Side-chain substitutions in a minibinder against an inhibitor I9 domain-containing protein

An isoleucine in a surface loop is the landmark of this site, with nonpolar side chains of the starting binder gathered around it. It belongs to the target, an inhibitor I9 domain-containing protein from unclassified Caldilineaceae, and the binder is an 89-residue helical miniprotein. All structures and outcomes described here are computed predictions, and none has been checked at the bench.

Target sequence: MSNEGHKKIPLALQRRIEGAPGETVYLLLHVSETGPAQIAAIERAGYVVRHETSIIPCYAVSGPARGLQALAEEAWLDRVEEDGTVQTMKQ

Starting binder: MSVEELVREFIRRIREIAELMLRLGRENAEEYLRKLEELRRELKRRKREYGKEEKKKVNQVVLAIRIMMNEVKRGFTEERLEEYIRSLQ

Backbone model:
């Protein structure tokens, strides 16, 4: 992963990529814009798009932690965070 | 009320909270989280009034609220907050 890719991904998540690359993570992908090309790239990286919003351009996705290695190189990906509210949204 | 009117109403209310955050700063994080959580709960209650396809539009707003809550928890910058306010037009 390039230096630019590392800037998009929090250190804790980088460590999970290294330590458990196949484990499922739930992520928020902040993007410069939403669209079919972005969705295709996200799915190629092994993620399921669970939700999207163009209101604040973002995808909520789930899939293997290692998929971020490819996505981090995409120019339209601004930053990644873990979707920490998924477990608390279950009612 | 139409789903479009509901979405517009809630986008405005998120924007108002974001503008409050910009004015008052990070010290009031618990207040912002309470406001955002109440907004999310209210929106989820209102979502029940709509059909399956309309709920997809409501879910986009629910995600926007979650994004704002994460910004409060992380400690937002003025620059990123201003970007969000522009997006919430």
């Amino acid at each position: 992963m390039s230096n630019e890719g590392h800037k998009k991904i929090p250190l804790a998540l980088q460590r999970r990529i290294e330590g458990a690359p196949g484990e499922t993570v739930y992520l928020l992908l902040h993007v410069s814009e939403t669209g079919p090309a972005q969705i295709a790239a996200i799915e190629r990286a092994g993620y399921v798009v669970r939700h999207e919003t163009s209101i604040i351009p973002c995808y909520a996705v789930s899939g293997p932690a290692r998929g971020l290695q490819a996505l981090a190189e995409e120019a339209w990906l601004d930053r990644v965070e873990e979707d920490g509210t998924v477990q608390t949204m279950k009612q | 009320m139409s789903v479009e009117e509901l979405v517009r109403e809630f986008i405005r209310r998120i924007r108002e909270i974001a503008e409050l955050m910009l004015r008052l700063g990070r010290e009031n994080a618990e207040e912002y989280l309470r406001k955002l959580e109440e907004l999310r709960r209210e929106l989820k209650r209102r979502k029940r009034e709509y059909g399956k396809e309309e709920k997809k539009k409501v879910n986009q707003v629910v995600l926007a609220i979650r994004i704002m809550m994460n910004e409060v928890k992380r400690g937002f910058t003025e620059e990123r907050l201003e970007e969000y306010i522009r997006s919430l037009q």

That isoleucine is target Ile56, which meets Ala64, Ile67 and Met68 from the binder's third helix and Tyr84 and Leu88 from its fourth. Nearby, binder Gln60 and Leu63 lie along the target strand running from His51 to Thr53. The site also has a polar region, where target Arg79, Glu81, Asp83 and Thr85 face binder Arg66, Asn70, Glu71, Arg74 and Arg80. Each variant is made from, and compared with, the current lead, meaning the best design up to that point. Substitutions always refer to the binder.

Variant 1. Arg66His, in the third helix, is predicted to bind better than the starting design. Arginine forms a salt bridge with target Asp83 and a hydrogen bond to target Thr85. Histidine hydrogen-bonds to both and rests against target Thr85 and Met89. Elsewhere, binder Gln60 gains a hydrogen bond to the backbone of target Ser54, while binder Ile67 leaves target His30. A compact ring that combines polar bonding with packing may suit this spot better than a long charged chain. His66 is carried forward.

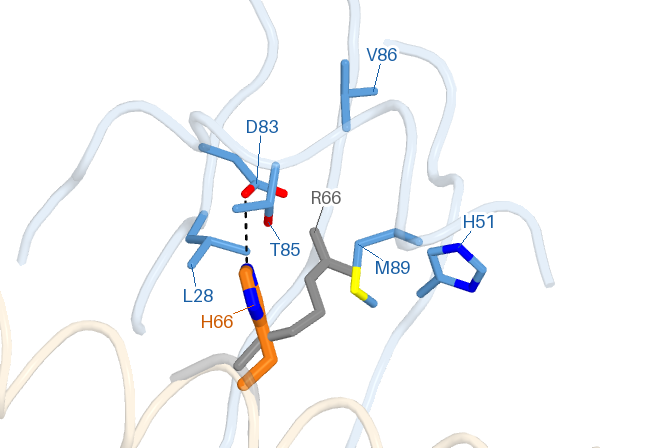
Arg66His beside target Asp83, Thr85 and Met89, with the old side chain in gray, the new one in orange and target residues in blue. Each close-up shows one of several predicted models, with close polar atoms joined by dashes; the text goes by what most predictions agree on, which may be fewer bonds.

Variant 2. Val61Tyr, also in the third helix, ranks far lower than the current lead. Valine sits against Ile55 in the target loop, whereas the tyrosine variant cannot be placed reliably on the target. The ring may be too large for the space, although there is no dependable structure to confirm this. Val61 stays.

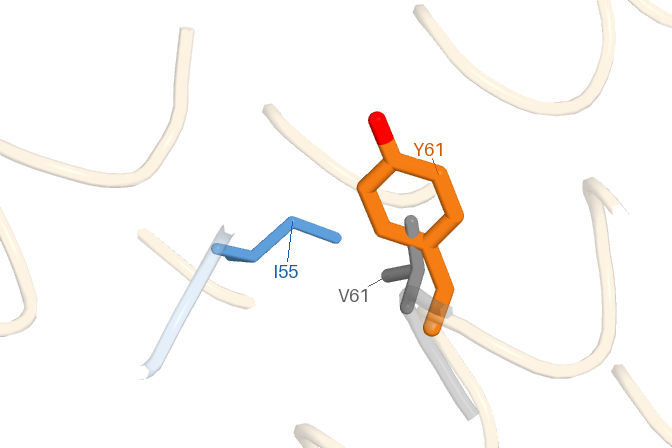
Val61Tyr next to target Ile55.

Variant 3. Leu63Trp is predicted to destabilize the complex. From the third helix, leucine lies on target His51, Glu52 and Thr53. Tryptophan gives up Glu52, adds a hydrogen bond to His51 and reaches target Ala60 and Met89, and binder Gln60 and Asn70 pick up contacts too. These gains do not explain the decline, though the bulky indole may fit the strand surface awkwardly. The current lead keeps its leucine.

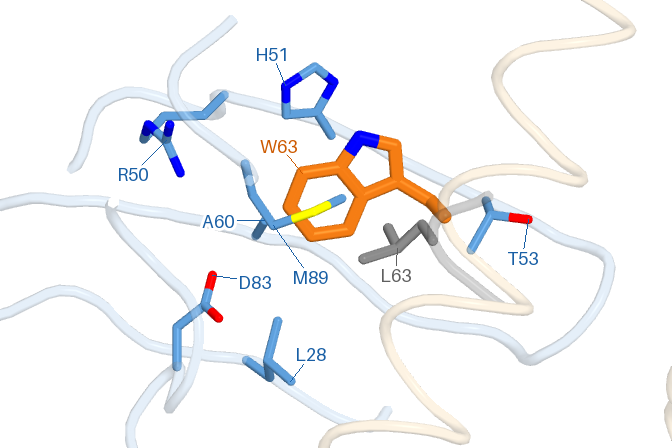
Leu63Trp among target His51, Thr53, Ala60 and Met89.

Variant 4. With Arg80Pro, in the fourth helix, the design is predicted to bind far worse. The binder's arginine packs against target Arg79 despite their shared positive charge, while proline makes no lasting contact with the target. Binder Gln60, Leu63 and Met68 also lose their respective contacts with target Ser54, His51 and Ile56, although binder Asn70 gains a hydrogen bond to target Glu81. Proline lacks a backbone amide hydrogen, so helix distortion may compound the loss of packing. The substitution is dropped.

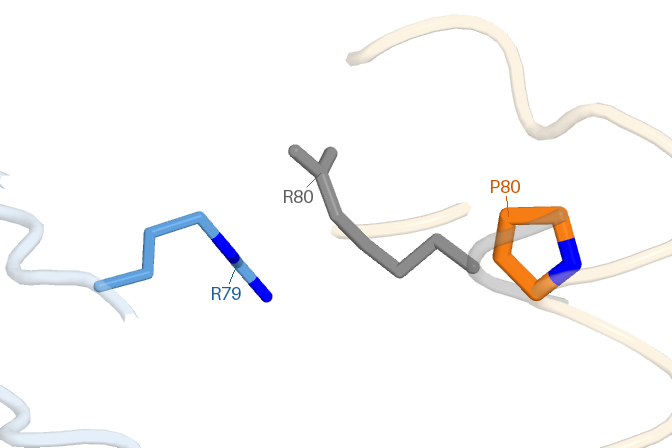
Arg80Pro opposite target Arg79.

Variant 5. Arg80Glu ranks lower than the current lead. Charge alone would suggest an attraction to target Arg79, but the glutamate never settles against the target. The binder also loses the Arg74 salt bridge to target Glu81 and the hydrogen bonds from Tyr84 to target Arg79 and from Gln60 to target Ser54, while its Asn70 again bonds to target Glu81. Arginine's packing seems to be worth more here than a nominally complementary charge, and Arg80 remains.

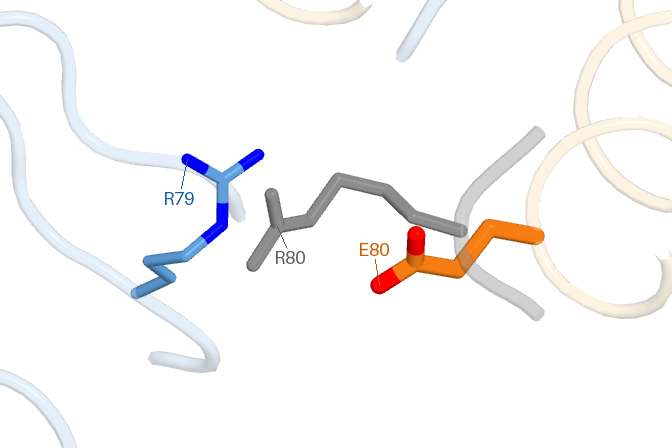
Arg80Glu with target Arg79.

Variant 6. Ile67Leu, in the third helix, is predicted to bind worse. Leucine preserves isoleucine's contacts with target Ile56 and Cys58 and adds target Leu28, but neighbouring binder Met68 comes away from Ile56. The side chains are isomers of similar hydrophobicity, so the difference probably lies in shape, with isoleucine branching closer to the backbone. Ile67 is retained.

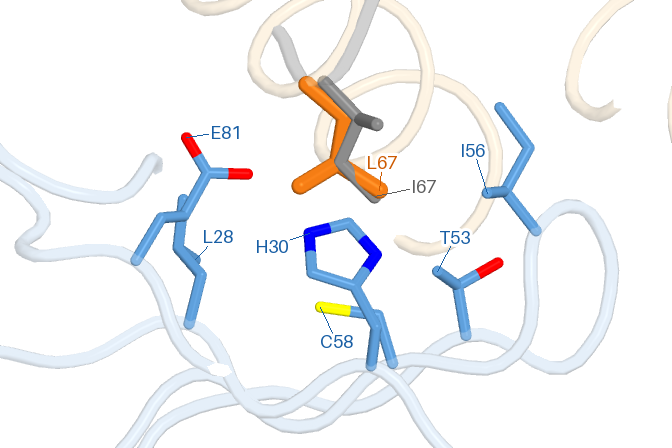
Ile67Leu near target Leu28, Ile56 and Cys58.

Variant 7. His66Phe ranks lower. Phenylalanine lies against target Leu28, Gly84 and Thr85, but cannot make histidine's hydrogen bonds to target Asp83 and Thr85. Binder Leu63 loses touch with target His51 and Glu52, and binder Gln60 with target Ser54, despite gains at binder Ile67 and Asn70. Together with the arginine comparison, this suggests that the position benefits from a ring that also carries polar atoms. The current lead keeps His66.

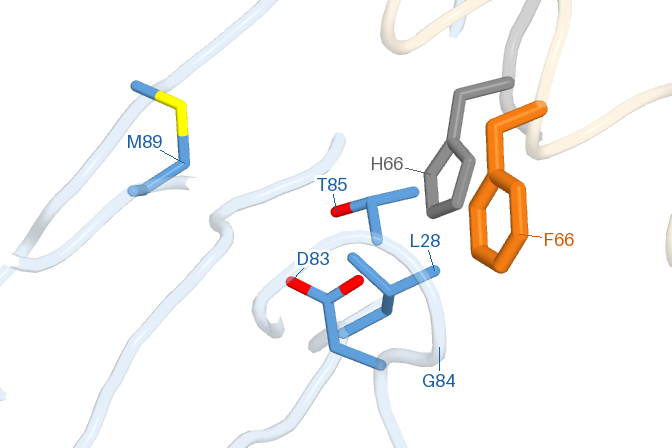
His66Phe beside target Leu28, Asp83, Gly84 and Thr85.

Variant 8. Ile67Thr is predicted to destabilize the complex greatly. Isoleucine covers target Ile56 and Cys58, and with threonine no trustworthy binding arrangement emerges. Threonine shares isoleucine's branching at the beta carbon but is smaller and bears a hydroxyl, so branching without enough nonpolar surface appears insufficient. The variant is set aside.

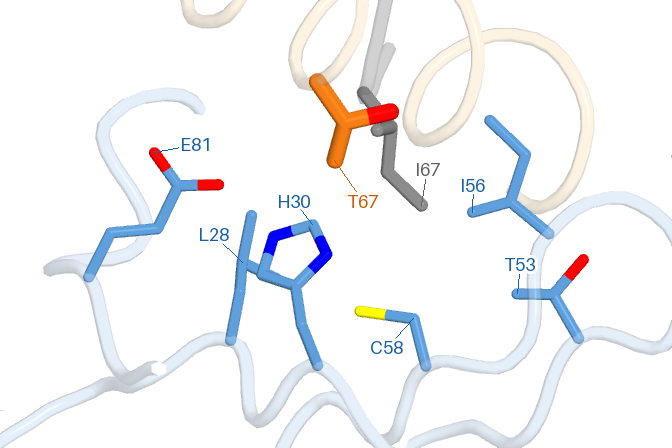
Ile67Thr facing target Ile56 and Cys58.

Variant 9. Arg80Gly ranks far below the current lead. Glycine removes the side chain that leans on target Arg79, and the binder's placement becomes uncertain. Its flexibility could also loosen the fourth helix, but lost contact and lost helical stability cannot be separated here. Arg80 stays in place.

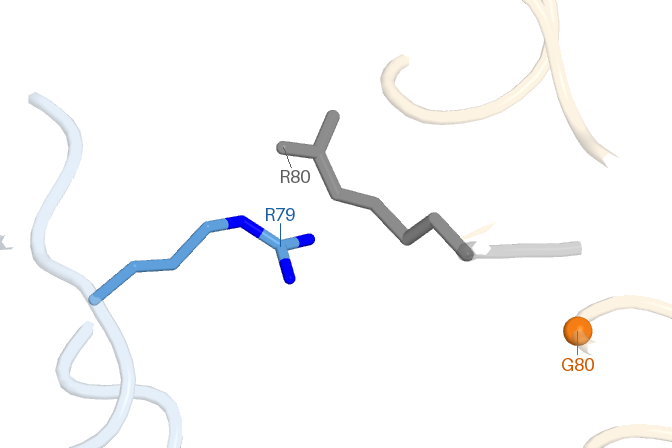
Arg80Gly across from target Arg79.

Variant 10. The Arg80Trp design is predicted to bind much worse. Tryptophan can stack on an arginine such as target Arg79 in principle, yet this variant finds no well-defined position on the target. Bulk alone apparently cannot replace the binder's arginine, whose long, flexible chain and flat tip may be what fits. The current lead is unchanged.

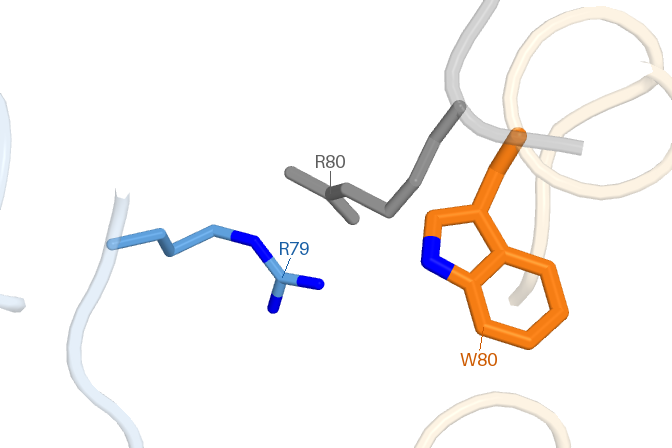
Arg80Trp alongside target Arg79.

Variant 11. Met68Leu, in the third helix, ranks lower. Methionine reaches target Ile56, while the shorter, branched leucine has no persistent target contact. Binder Ala64 also separates from target Ile55 and Ile56, and binder Tyr84 loses its hydrogen bond to target Arg79. Even this conservative exchange seems to alter how the binder sits over the loop, and Met68 is kept.

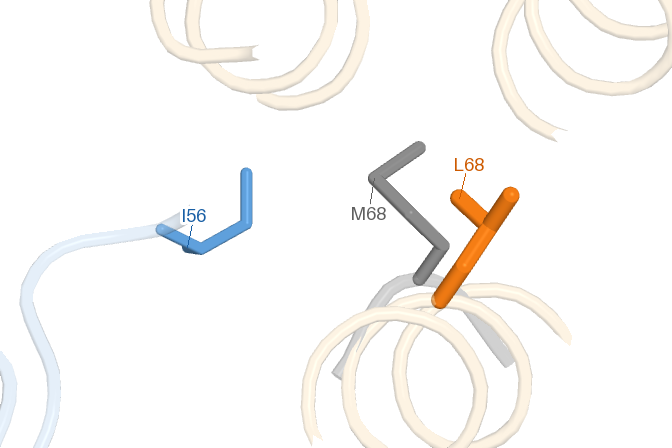
Met68Leu near target Ile56.

Variant 12. Arg74Gln, late in the third helix, is predicted to stabilize the complex. Arginine makes a salt bridge with target Glu81 but also brings its positive charge close to target Arg79. Neutral glutamine hydrogen-bonds to Glu81, plausibly keeping a useful interaction while removing the repulsion. A salt bridge has to be judged together with the charges around it. Gln74 joins His66 in the current lead.

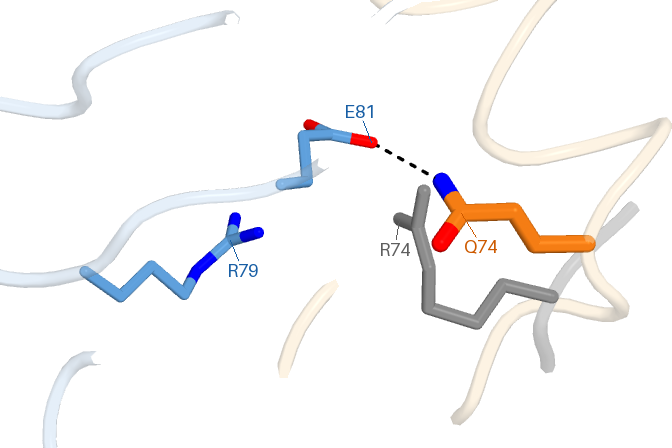
Arg74Gln with target Arg79 and Glu81.

Variant 13. Leu63Phe ranks higher. In the current lead, leucine touches target His51, Glu52, Thr53 and Met89. Phenylalanine keeps all but Met89 and extends to target Leu28, Cys58, Tyr59 and Ala60. Binder Asn70 gains packing against target Leu28 and hydrogen bonds to target Glu81 and the Glu82 backbone, while binder Ala64 loses target Ile56 and binder Gln74 its bond to Glu81. The flat ring seems to span the strands more fully than leucine, without tryptophan's extra bulk. Phe63 is adopted.

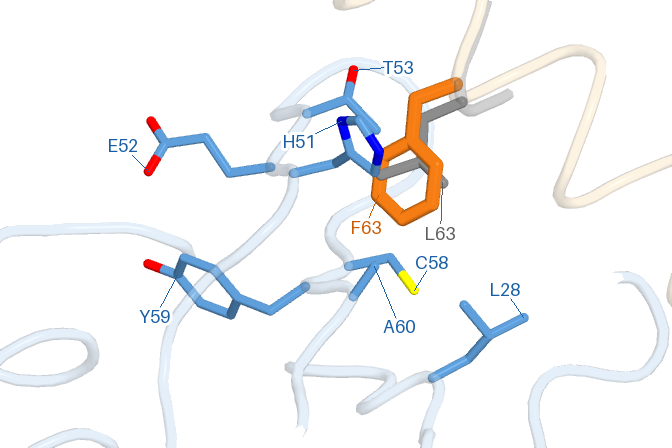
Leu63Phe among target Leu28, His51, Thr53, Cys58, Tyr59 and Ala60.

Variant 14. Gln60Arg, in the third helix, is predicted to bind far worse. Both residues rest on target Thr53 and make a backbone hydrogen bond with it, but only glutamine also bonds to the backbone of target Ser54. Binder Gln74 loses a bond to the target Glu82 backbone as well, while binder Glu71 gains a salt bridge with target Arg79. The neutral amide probably suits the start of the target loop better than a longer, charged group. Gln60 remains.

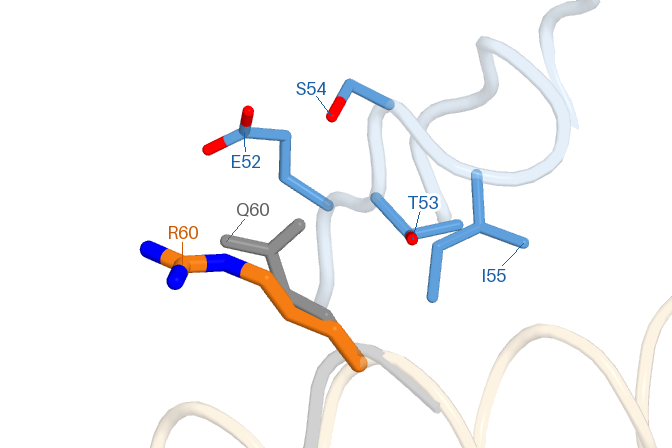
Gln60Arg along target Glu52, Thr53, Ser54 and Ile55.

Variant 15. With Ile67Arg, the design ranks far lower. Isoleucine's packing against target Ile56 and Cys58 gives way to a complex too uncertain to interpret. Burying a charge on this nonpolar patch is likely to be costly, which agrees with polar threonine faring worse than leucine here. The substitution is not kept.

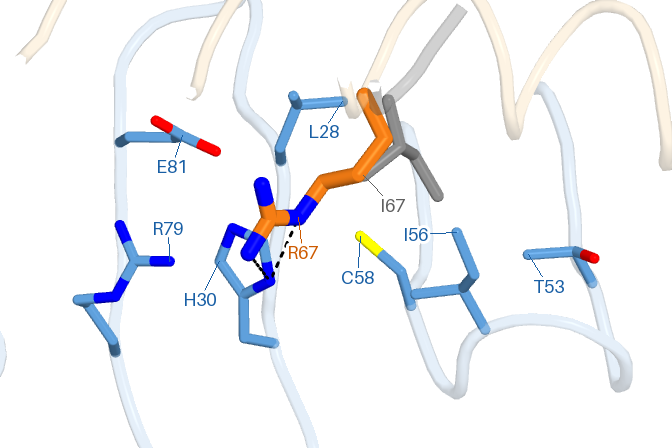
Ile67Arg near target Ile56, Cys58, Arg79 and Glu81.

Variant 16. Ala64Val, in the third helix, is predicted to bind better. Alanine now touches only target Ile55, whereas valine also meets target Thr53 and Ile56. New hydrogen bonds link binder Gln60 to target Thr53 and binder Asn70 to the target Thr85 backbone, although binder Val61 and Met68 lose their contacts with the loop. Valine's added methyl groups plausibly fill a gap left by alanine. Val64 enters the current lead.

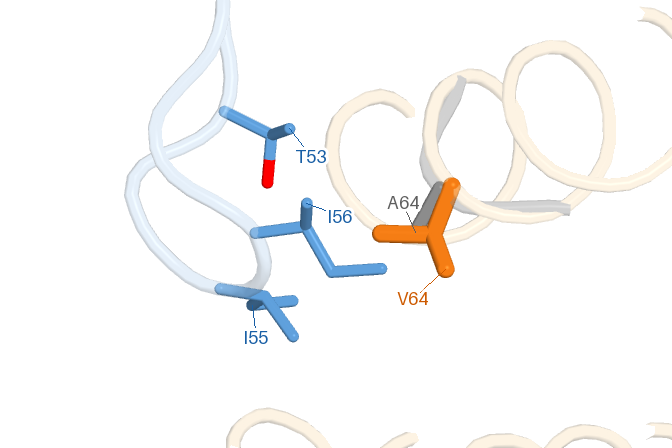
Ala64Val beside target Thr53, Ile55 and Ile56.

Variant 17. Phe63Tyr is predicted to destabilize the complex sharply. Tyrosine hydrogen-bonds to target Asp83 and still touches target Leu28, His51 and Ala60, but gives up Glu52, Thr53, Cys58 and Tyr59. Binder Gln60 and Val64 also lose interactions with target Thr53, while binder Glu71 pairs with target Arg79. Accommodating the hydroxyl appears to draw the ring out of its seat, at a cost the new polar contacts do not repay. Phe63 stays.

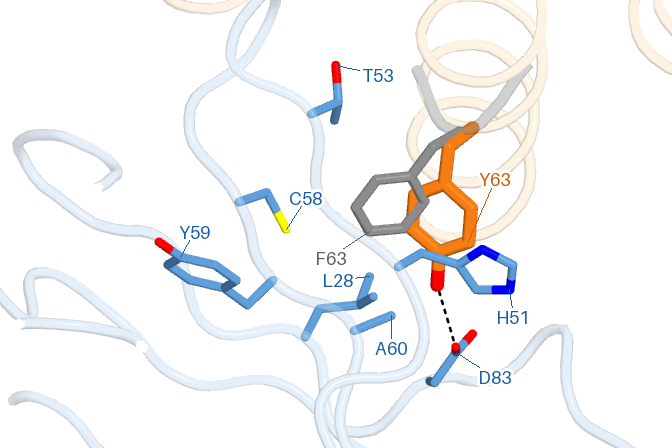
Phe63Tyr among target Leu28, His51, Thr53, Ala60 and Asp83.

Variant 18. Met69Ile, in the third helix, leaves the ranking essentially unchanged. Either side chain only grazes target Thr85, and the loss of binder Asn70's hydrogen bond to that residue's backbone has little apparent effect. The position seems peripheral to the interface, and the current lead keeps Met69.

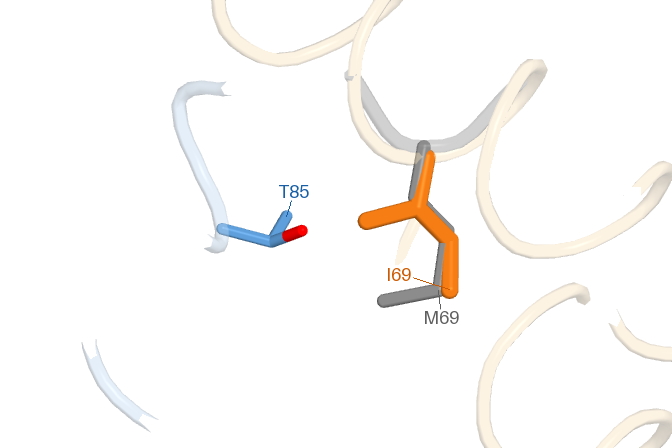
Met69Ile next to target Thr85.

The best design overall is variant 16, which carries Leu63Phe/Ala64Val/Arg66His/Arg74Gln. It ranks far higher than the starting binder, and its interface is modelled with confidence.

Final binder: MSVEELVREFIRRIREIAELMLRLGRENAEEYLRKLEELRRELKRRKREYGKEEKKKVNQVVFVIHIMMNEVKQGFTEERLEEYIRSLQ

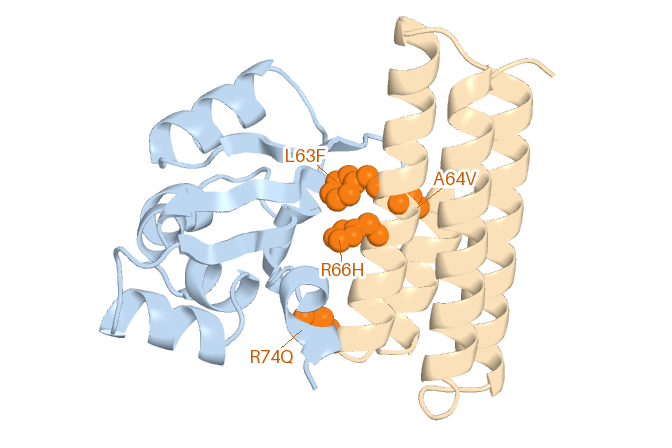
The whole final complex, with the target in pale blue, the binder in pale orange and the side chains of Leu63Phe/Ala64Val/Arg66His/Arg74Gln as orange spheres.

Against this target, the predictions favor a third helix with closely fitted nonpolar side chains at binder positions 63, 64 and 67. Phenylalanine at 63 spreads across the target strands, valine at 64 meets target Thr53, Ile55 and Ile56, and isoleucine at 67 covers target Ile56 and Cys58. Binder Ile11, Tyr84 and Leu88 complete the packing around the loop, although no variant tests them. Methionine is preferred to leucine at 68, in a comparison made before Val64 is present.

Around that core, the predictions favor compact hydrogen-bonding groups on the binder: Gln60 at target Thr53 and Ser54, His66 at target Asp83 and Thr85, and neutral Gln74 at the target Glu82 backbone. Binder Asn70, never varied, extends this network. Position 80 does best with arginine, even beside target Arg79.

The predictions disfavor polar or charged residues at binder position 67, where even leucine falls short, along with tyrosine at 61, tyrosine or tryptophan at 63, arginine at 60, phenylalanine at 66 and every tested replacement of Arg80. An added hydrogen bond or an apparently matching charge is not favored when it comes at the expense of close packing.